Student: What is the target, and where does the binder sit?

Tutor: It is an acyl-CoA dehydrogenase from an unclassified Streptomyces, possibly just one domain. The site is mostly helical: a long helix with charged residues around small and nonpolar ones, plus neighboring helices and the N-terminal region.

Student: The target sequence is: MTDTAEPGGLQPCFRAAAAARNHGLPTALEDLRAEVCPDRVPSGPAGHVALPARMLEKEEGASGSTTVLSTPDGAIGFGRLASATPGAGEAACGAWDLGLVWVRLGQSCRLLDACLDYLRGRTVGGAALLMQQMVKGGLADAKADQLTVETLISGAEPGELSEATLAYAHDTLTGCDRALLRLLGAFGYRADGPGACAHASALVADAYVRRPDPEEVAA

The starting design, an 89-residue minibinder, is: MSRKERVVKIFKKYLKFFKKKLKKDNDEAFKKLEKAIEELKKAKDDDEIFEKMKILLKIIREIFENKREEFKKNGVSDDQLDFLESRMR

Predicted complex (target, then binder):
């Protein structure tokens, strides 16, 4: 019986990112858990969890309240494990932590796809030229942010990247998504549109991101 | 760092990646990419930055496509190539 370390686990990451881009955050989270944490509910440093709501219904029976956020791509539940103290965050799952950045990158790409589709269908009157330049600048920034995250995480094995690097990647994606929502104007803030998906993505990061001590970041 | 400077830096990283991974410095595709990076440096406004980024992404996609067998001989798997290529859209 050999419990060898898993070989480079990038295949689940690529699949989860593709699932996020093609089907959204709930599907991607379910897929990632199934591949890298099938035997447990992954939790953040304070015992918080963010998973498709139906999955948490089965796990929540022993603990406190869950908040559900509905999105066009499905419902995500946010809660806290009843056993948050024992084992919460203790056995950090490097594959989960890395895969979450990949999932959120895929969701950010989905948001950019939605922005491009929306903007292609739009014609604007006499102010259009100036707004189009600002829109193109914003799209360039968003793509650059996504590519920056991609270069940080490509080729990295589970557990290889520091907490600071993973947190930076998450923060970059949150900022990127907010900028993309601004390009959508009022449409970006509708509860039944891509804004809900972006908000859910940011909340997933809040649940799971591990941040280094200030001393490690400060010089 | 300005938007233009940040974007230029990213595409220079891809050029370095191609040269290192394919163990070449003098290739027509790399010259084409390098020239496109220099044209990006000349962009005057966000419209030009956006359009030149699209050109750069196309060139990079073509490098992955046209040199696929060379990448594979240098240890880049089909799955990795498919993923890297898909992000250049």
């Amino acid at each position: 019986m050999t419990d060898t370390a898993e070989p480079g686990g990038l295949q689940p990451c690529f699949r989860a990112a593709a699932a996020a881009r093609n089907h959204g955050l709930p599907t991607a989270l379910e897929d990632l858990r199934a591949e890298v944490c099938p035997d447990r509910v992954p939790s953040g440093p304070a015992g918080h969890v963010a998973l498709p709501a139906r999955m948490l219904e089965k796990e929540e029976g022993a603990s406190g309240s869950t908040t559900v956020l509905s999105t066009p791509d499905g419902a995500i539940g946010f809660g806290r494990l009843a056993s948050a103290t024992p084992g919460a965050g203790e056995a950090a799952c490097g594959a989960w932590d890395l895969g979450l950045v990949w999932v959120r990158l895929g969701q950010s790409c989905r948001l950019l796809d939605a922005c491009l589709d929306y903007l292609r269908g739009r014609t604007v009157g006499g102010a259009a030229l100036l707004m189009q330049q600002m829109v193109k600048g914003g799209l360039a920034d968003a793509k650059a942010d996504q590519l920056t995250v991609e270069t940080l995480i490509s080729g990295a094995e589970p557990g290889e990247l520091s907490e600071a690097t993973l947190a930076y990647a998450h923060d970059t994606l949150t900022g990127c998504d907010r900028a993309l929502l601004r390009l959508l104007g009022a449409f970006g803030y509708r509860a039944d549109g891509p804004g809900a998906c972006a908000h859910a993505s940011a909340l997933v990061a809040d649940a799971y991101v591990r941040r280094p001590d200030p001393e490690e970041v400060a010089a | 760092m300005s938007r233009k400077e940040r974007v230029v830096k990213i595409f220079k990283k891809y050029l370095k990646f191609f040269k290192k991974k394919l163990k070449k410095d003098n290739d027509e595709a790399f010259k084409k990419l390098e020239k496109a990076i220099e044209e990006l440096k000349k962009a005057k406004d966000d419209d030009e930055i956006f359009e030149k980024m699209k050109i750069l992404l196309k060139i990079i996609r073509e490098i992955f496509e046209n040199k696929r067998e060379e990448f594979k001989k240098n240890g880049v798997s089909d799955d990795q190539l498919d993923f890297l290529e898909s992000r250049m859209r």

Tutor: All the structures and effects here are computed, not measured. Each mutant is compared with the parent, the best design so far.

Student: What does Lys13Leu do in the binder's first helix?

Tutor: Lys13 has no lasting contact with the target, and predicted binding is unchanged. Leucine rests against target Thr151, while binder Asp79 loses a hydrogen bond to target Gln11. These may cancel, and the parent stays.

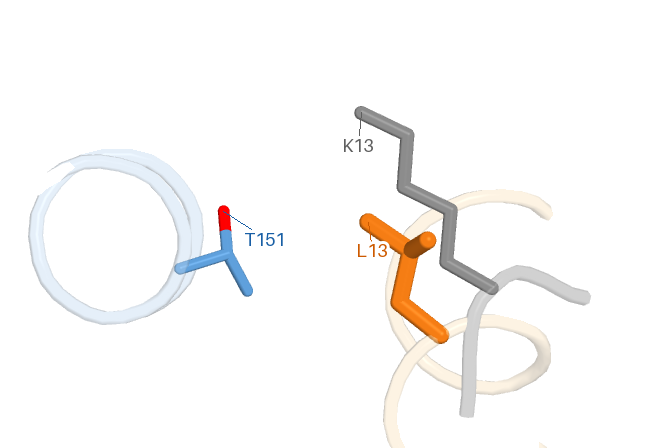
Lys13Leu beside target Thr151, with the old side chain gray, the new one orange and target residues blue. These views use one predicted model apiece and draw its polar contacts as dashes; the text follows the consensus of the predictions, so the two can differ.

Student: And Val7Leu, in the same helix?

Tutor: Val7 only grazes target Ala144. The mutation is expected to help and is carried forward. Leucine packs against Ala144, and binder Arg3 gains contact with target Ala140. The longer side chain probably fills space that the small alanine leaves open.

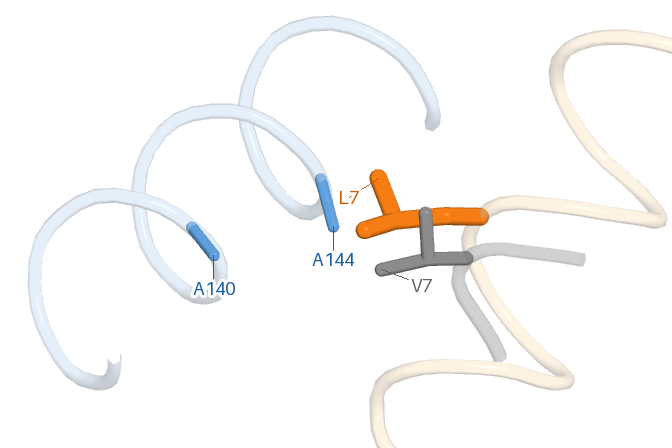
Val7Leu with target Ala140 and Ala144.

Student: What about Arg3Asn?

Tutor: Arg3 lies across target Gly137, Ala140 and Asp141, hydrogen bonding to the glycine's backbone and forming a salt bridge with the aspartate. Predicted binding is reduced, so arginine stays. Asparagine still hydrogen bonds to Asp141, but seems to lack the reach and charge for the rest.

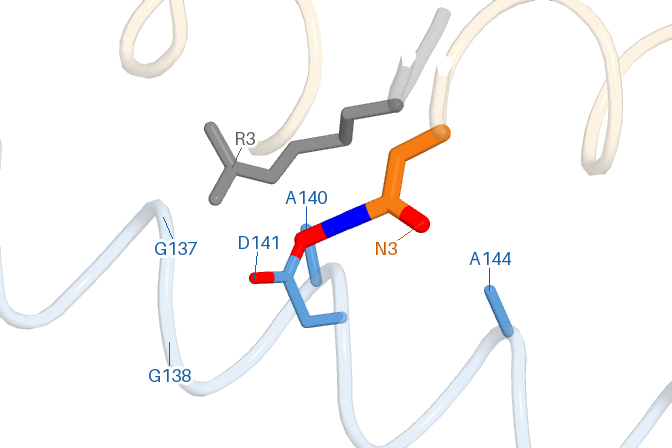
Arg3Asn with target Gly137, Ala140 and Asp141.

Student: How does Arg6Val fare?

Tutor: Arg6, one turn along, packs against target Ala144 and pairs with Asp145. The mutant comes out far behind in the prediction and is dropped. Valine merely brushes target Ala144 and Thr148, and the missing salt bridge is a likely cause.

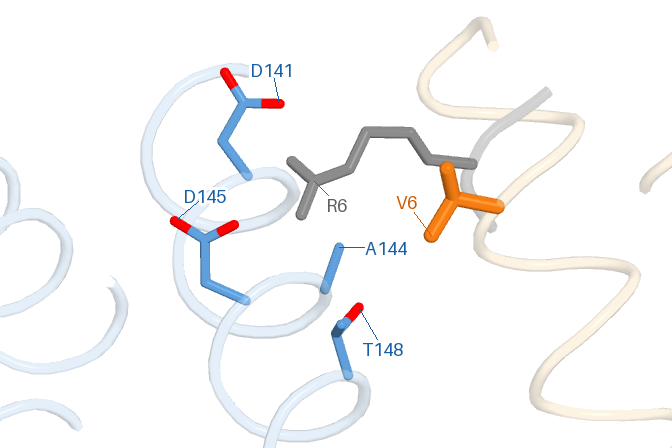
Arg6Val with target Ala144, Asp145 and Thr148.

Student: What happens with Tyr14His + Gln80Met?

Tutor: Tyr14, in the first helix, touches target Leu147 and Thr151 and hydrogen bonds to Glu150. Gln80, in the fourth, lies against target Phe14. Predicted binding is about the same, so the parent stands. Histidine retains only Leu147, and methionine still meets Phe14. The tyrosine's hydrogen bond may be dispensable, though one mutation could mask the other.

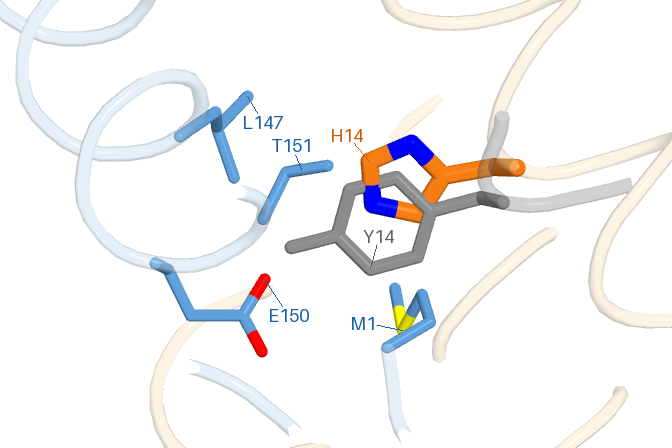
Tyr14His with target Leu147, Glu150 and Thr151.

Student: And Arg6Met + Tyr14Met?

Tutor: These replace the binder's partner for target Asp145 and its ring against Leu147 and Thr151. The mutant is a much poorer predicted binder and is set aside. It has no reliable modelled placement, so its contacts cannot be read. Losing the positive charge may contribute, but the two effects cannot be separated.

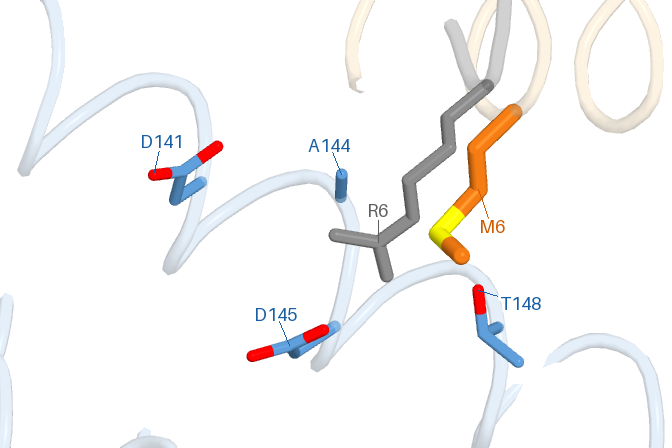
Arg6Met with target Ala144, Asp145 and Thr148.

Student: What of Arg6Val + Lys21Leu?

Tutor: Arg6 pairs with target Asp145, while binder Lys21, further along the helix, makes no steady contact. Predicted binding is greatly reduced, and neither mutation is kept. The binder's placement is uncertain here too. Arg6Val alone is already costly in the prediction, and Lys21Leu does not rescue it.

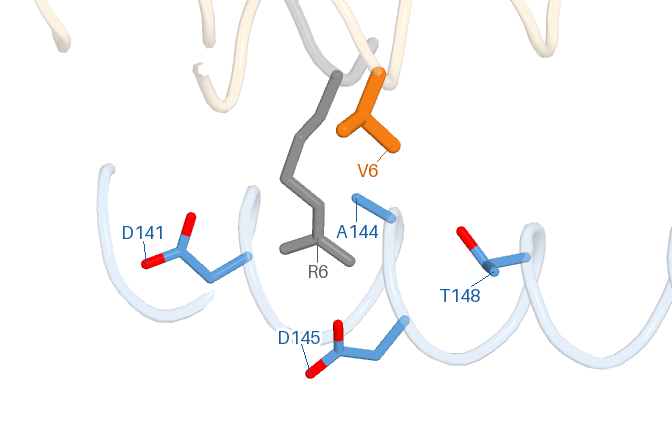
Arg6Val near target Asp141, Ala144 and Asp145.

Student: How about Tyr14Trp?

Tutor: Tyr14 sits against target Leu147, Glu150 and Thr151. This mutation is expected to hurt, so tyrosine remains. Tryptophan makes only glancing contact with those residues. Since the smaller histidine is tolerated alongside Gln80Met, an awkward fit of the bulky ring seems likelier than the lost hydrogen bond alone.

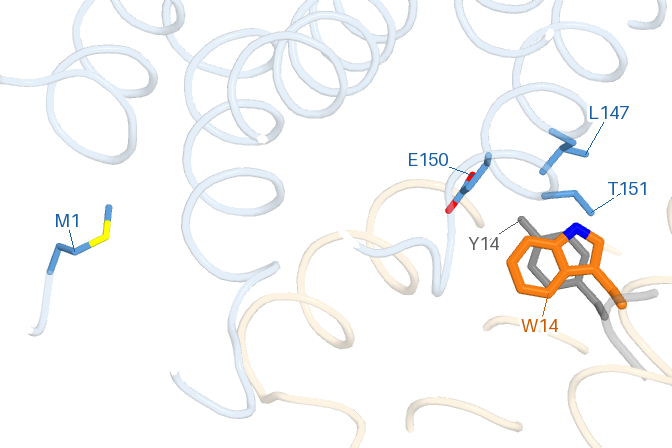
Tyr14Trp with target Leu147, Glu150 and Thr151.

Student: What does Phe11Arg do?

Tutor: Binder Phe11, in the first helix, packs against target Leu147. The mutant falls far behind in the prediction and is discarded. No dependable pose emerges. Plausibly, a charge is unwelcome against leucine and near target Lys143, or the binder's own core is disturbed.

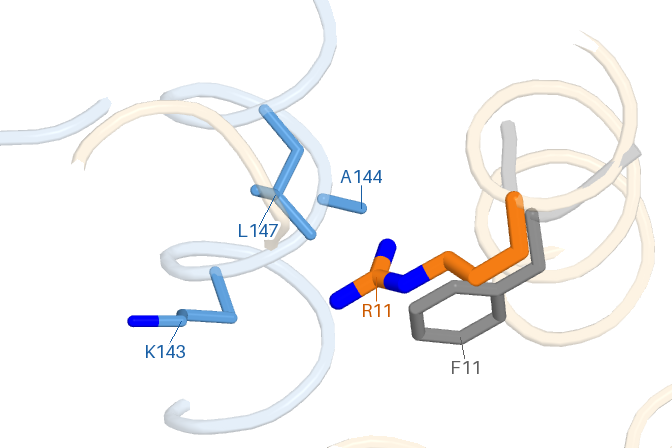
Phe11Arg, laid onto the parent's pose, with target Lys143, Ala144 and Leu147.

Student: And Phe50Tyr, in the third helix?

Tutor: Phe50 rests on target Lys136 and Leu139. Predicted binding is improved, and this mutant becomes the parent. Tyrosine touches the same residues with no new hydrogen bond evident, so the contacts do not explain the gain.

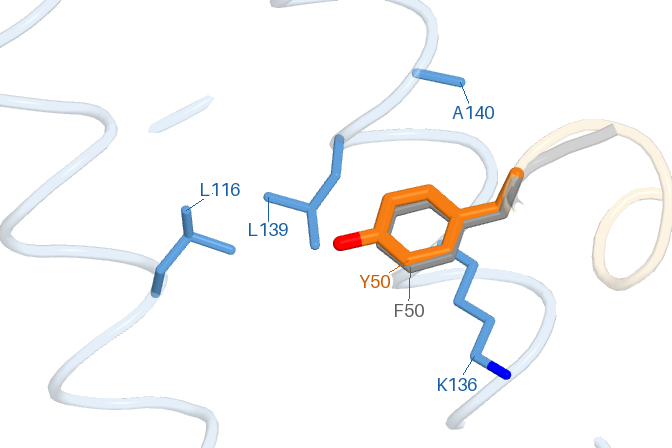
Phe50Tyr with target Leu116, Lys136 and Leu139.

Student: What about Glu51Ala + Asp79Ser?

Tutor: Both form salt bridges: Glu51, in the third helix, with target Lys136, and Asp79, in the fourth, with target Arg15. Predicted binding holds level, and the parent is retained. Alanine loses touch with the target, while serine hydrogen bonds to target Gln11. These bridges may be worth little, or the new bond may compensate.

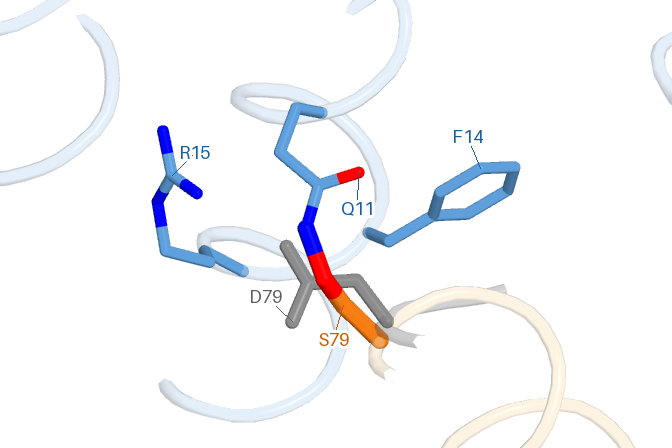
Asp79Ser with target Gln11, Phe14 and Arg15.

Student: Does Lys20Arg change anything?

Tutor: Lys20, in the first helix, has no persistent contact with the target. Predicted binding is essentially unchanged, and lysine stays. Arginine keeps the charge and makes no steady contact either, which presumably explains it.

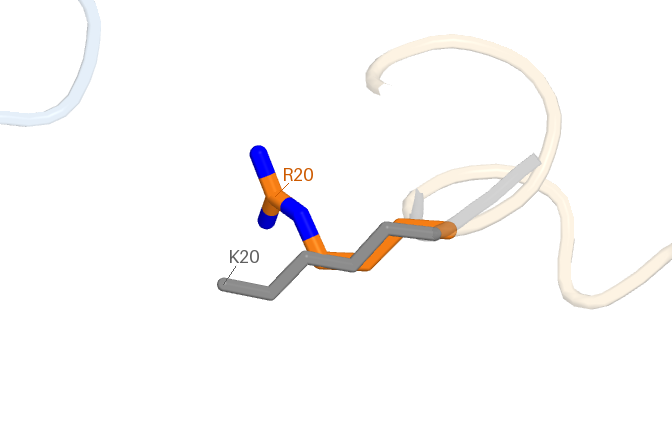
Lys20Arg, with no target residue close enough to be drawn.

Student: And Leu7Ala?

Tutor: Leu7 packs against target Ala144. The mutation is expected to hurt badly, so leucine is kept. Alanine loses that contact, and binder Arg3 no longer touches target Ala140. Leucine leads valine and is far ahead of alanine in the predictions, suggesting that this spot needs enough nonpolar bulk to bridge the gap.

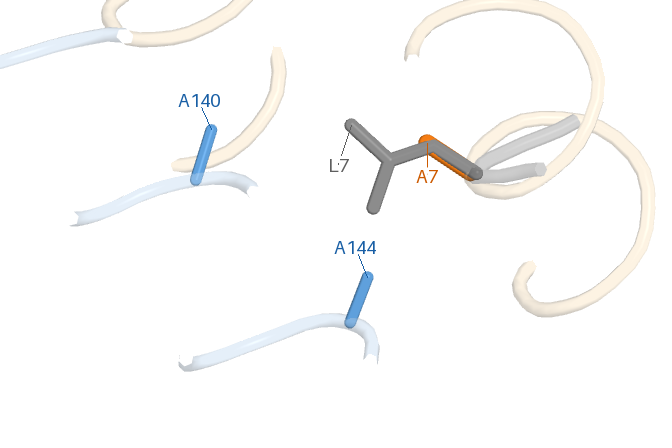
Leu7Ala with target Ala140 and Ala144.

Student: How does Met53Trp fare?

Tutor: Met53, in the third helix, lies against target Ala140 and Lys143. The mutant is a poorer predicted binder and is not adopted. Tryptophan also reaches target Ala144, but binder Leu7 loses its packing there, and binder Arg3 loses packing on Ala140 and Asp141. The large ring probably crowds out its neighbors.

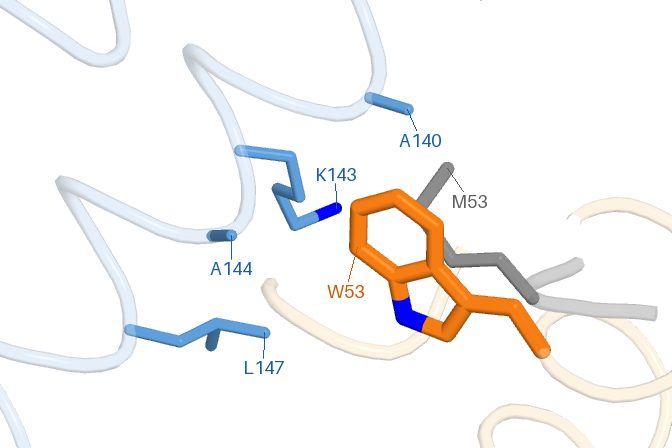
Met53Trp with target Ala140, Lys143, Ala144 and Leu147.

Student: What about Gln80Arg + Arg87Gln, both in the fourth helix?

Tutor: Gln80 touches target Phe14. Arg87 contacts target Cys109, hydrogen bonds to Gln146 and pairs with Glu150, but sits near the like charge of Lys143, to which its backbone hydrogen bonds. The mutant comes out ahead in the prediction and becomes the parent.

Arg80 keeps Phe14 and adds a salt bridge to target Glu6 and a hydrogen bond to Ser154. Gln87 retains the backbone bond and packs against target Leu147 and Glu150. Nearby, binder Ser77 gains hydrogen bonds to target Glu6, and binder Met88 meets Leu147. Both the new pairing and relief of repulsion could contribute, but neither mutation is tested alone.

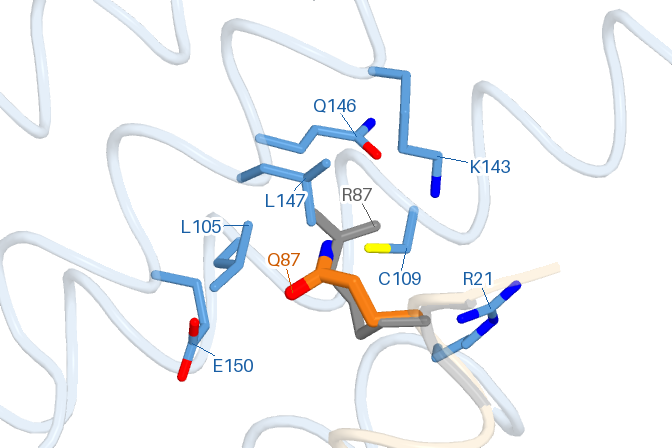
Arg87Gln with target Lys143, Gln146, Leu147 and Glu150.

Student: Which design is best overall?

Tutor: The one carrying Val7Leu + Phe50Tyr + Gln80Arg + Arg87Gln. It is a far better predicted binder than the start, with a confidently modelled interface.

Its sequence is: MSRKERLVKIFKKYLKFFKKKLKKDNDEAFKKLEKAIEELKKAKDDDEIYEKMKILLKIIREIFENKREEFKKNGVSDDRLDFLESQMR

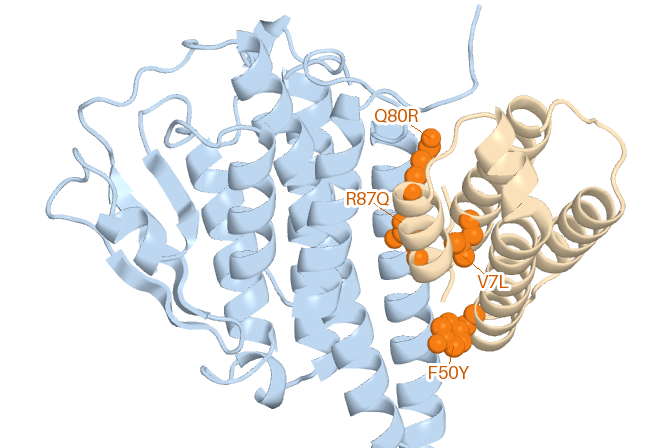
The final complex, with the target pale blue, the binder pale orange and side chains that differ from the start as orange spheres.

Student: So what does this target want from a binder?

Tutor: The predictions favor long, positive side chains at binder positions 3 and 6, facing target Asp141 and Asp145, beside well-fitted nonpolar ones: leucine at 7 against target Ala144, phenylalanine at 11 against Leu147, and methionine at 53 against Ala140 and Lys143. Tyrosine suits positions 14 and 50. Arginine at 80, reaching target Glu6, is favored together with neutral glutamine at 87, near target Lys143.

Binder positions 13 and 20 tolerate the changes tried, as do 51 and 79 together. The predictions argue against removing the arginines at 3 and 6, shrinking Leu7, putting arginine at 11, or placing tryptophan at 14 or 53.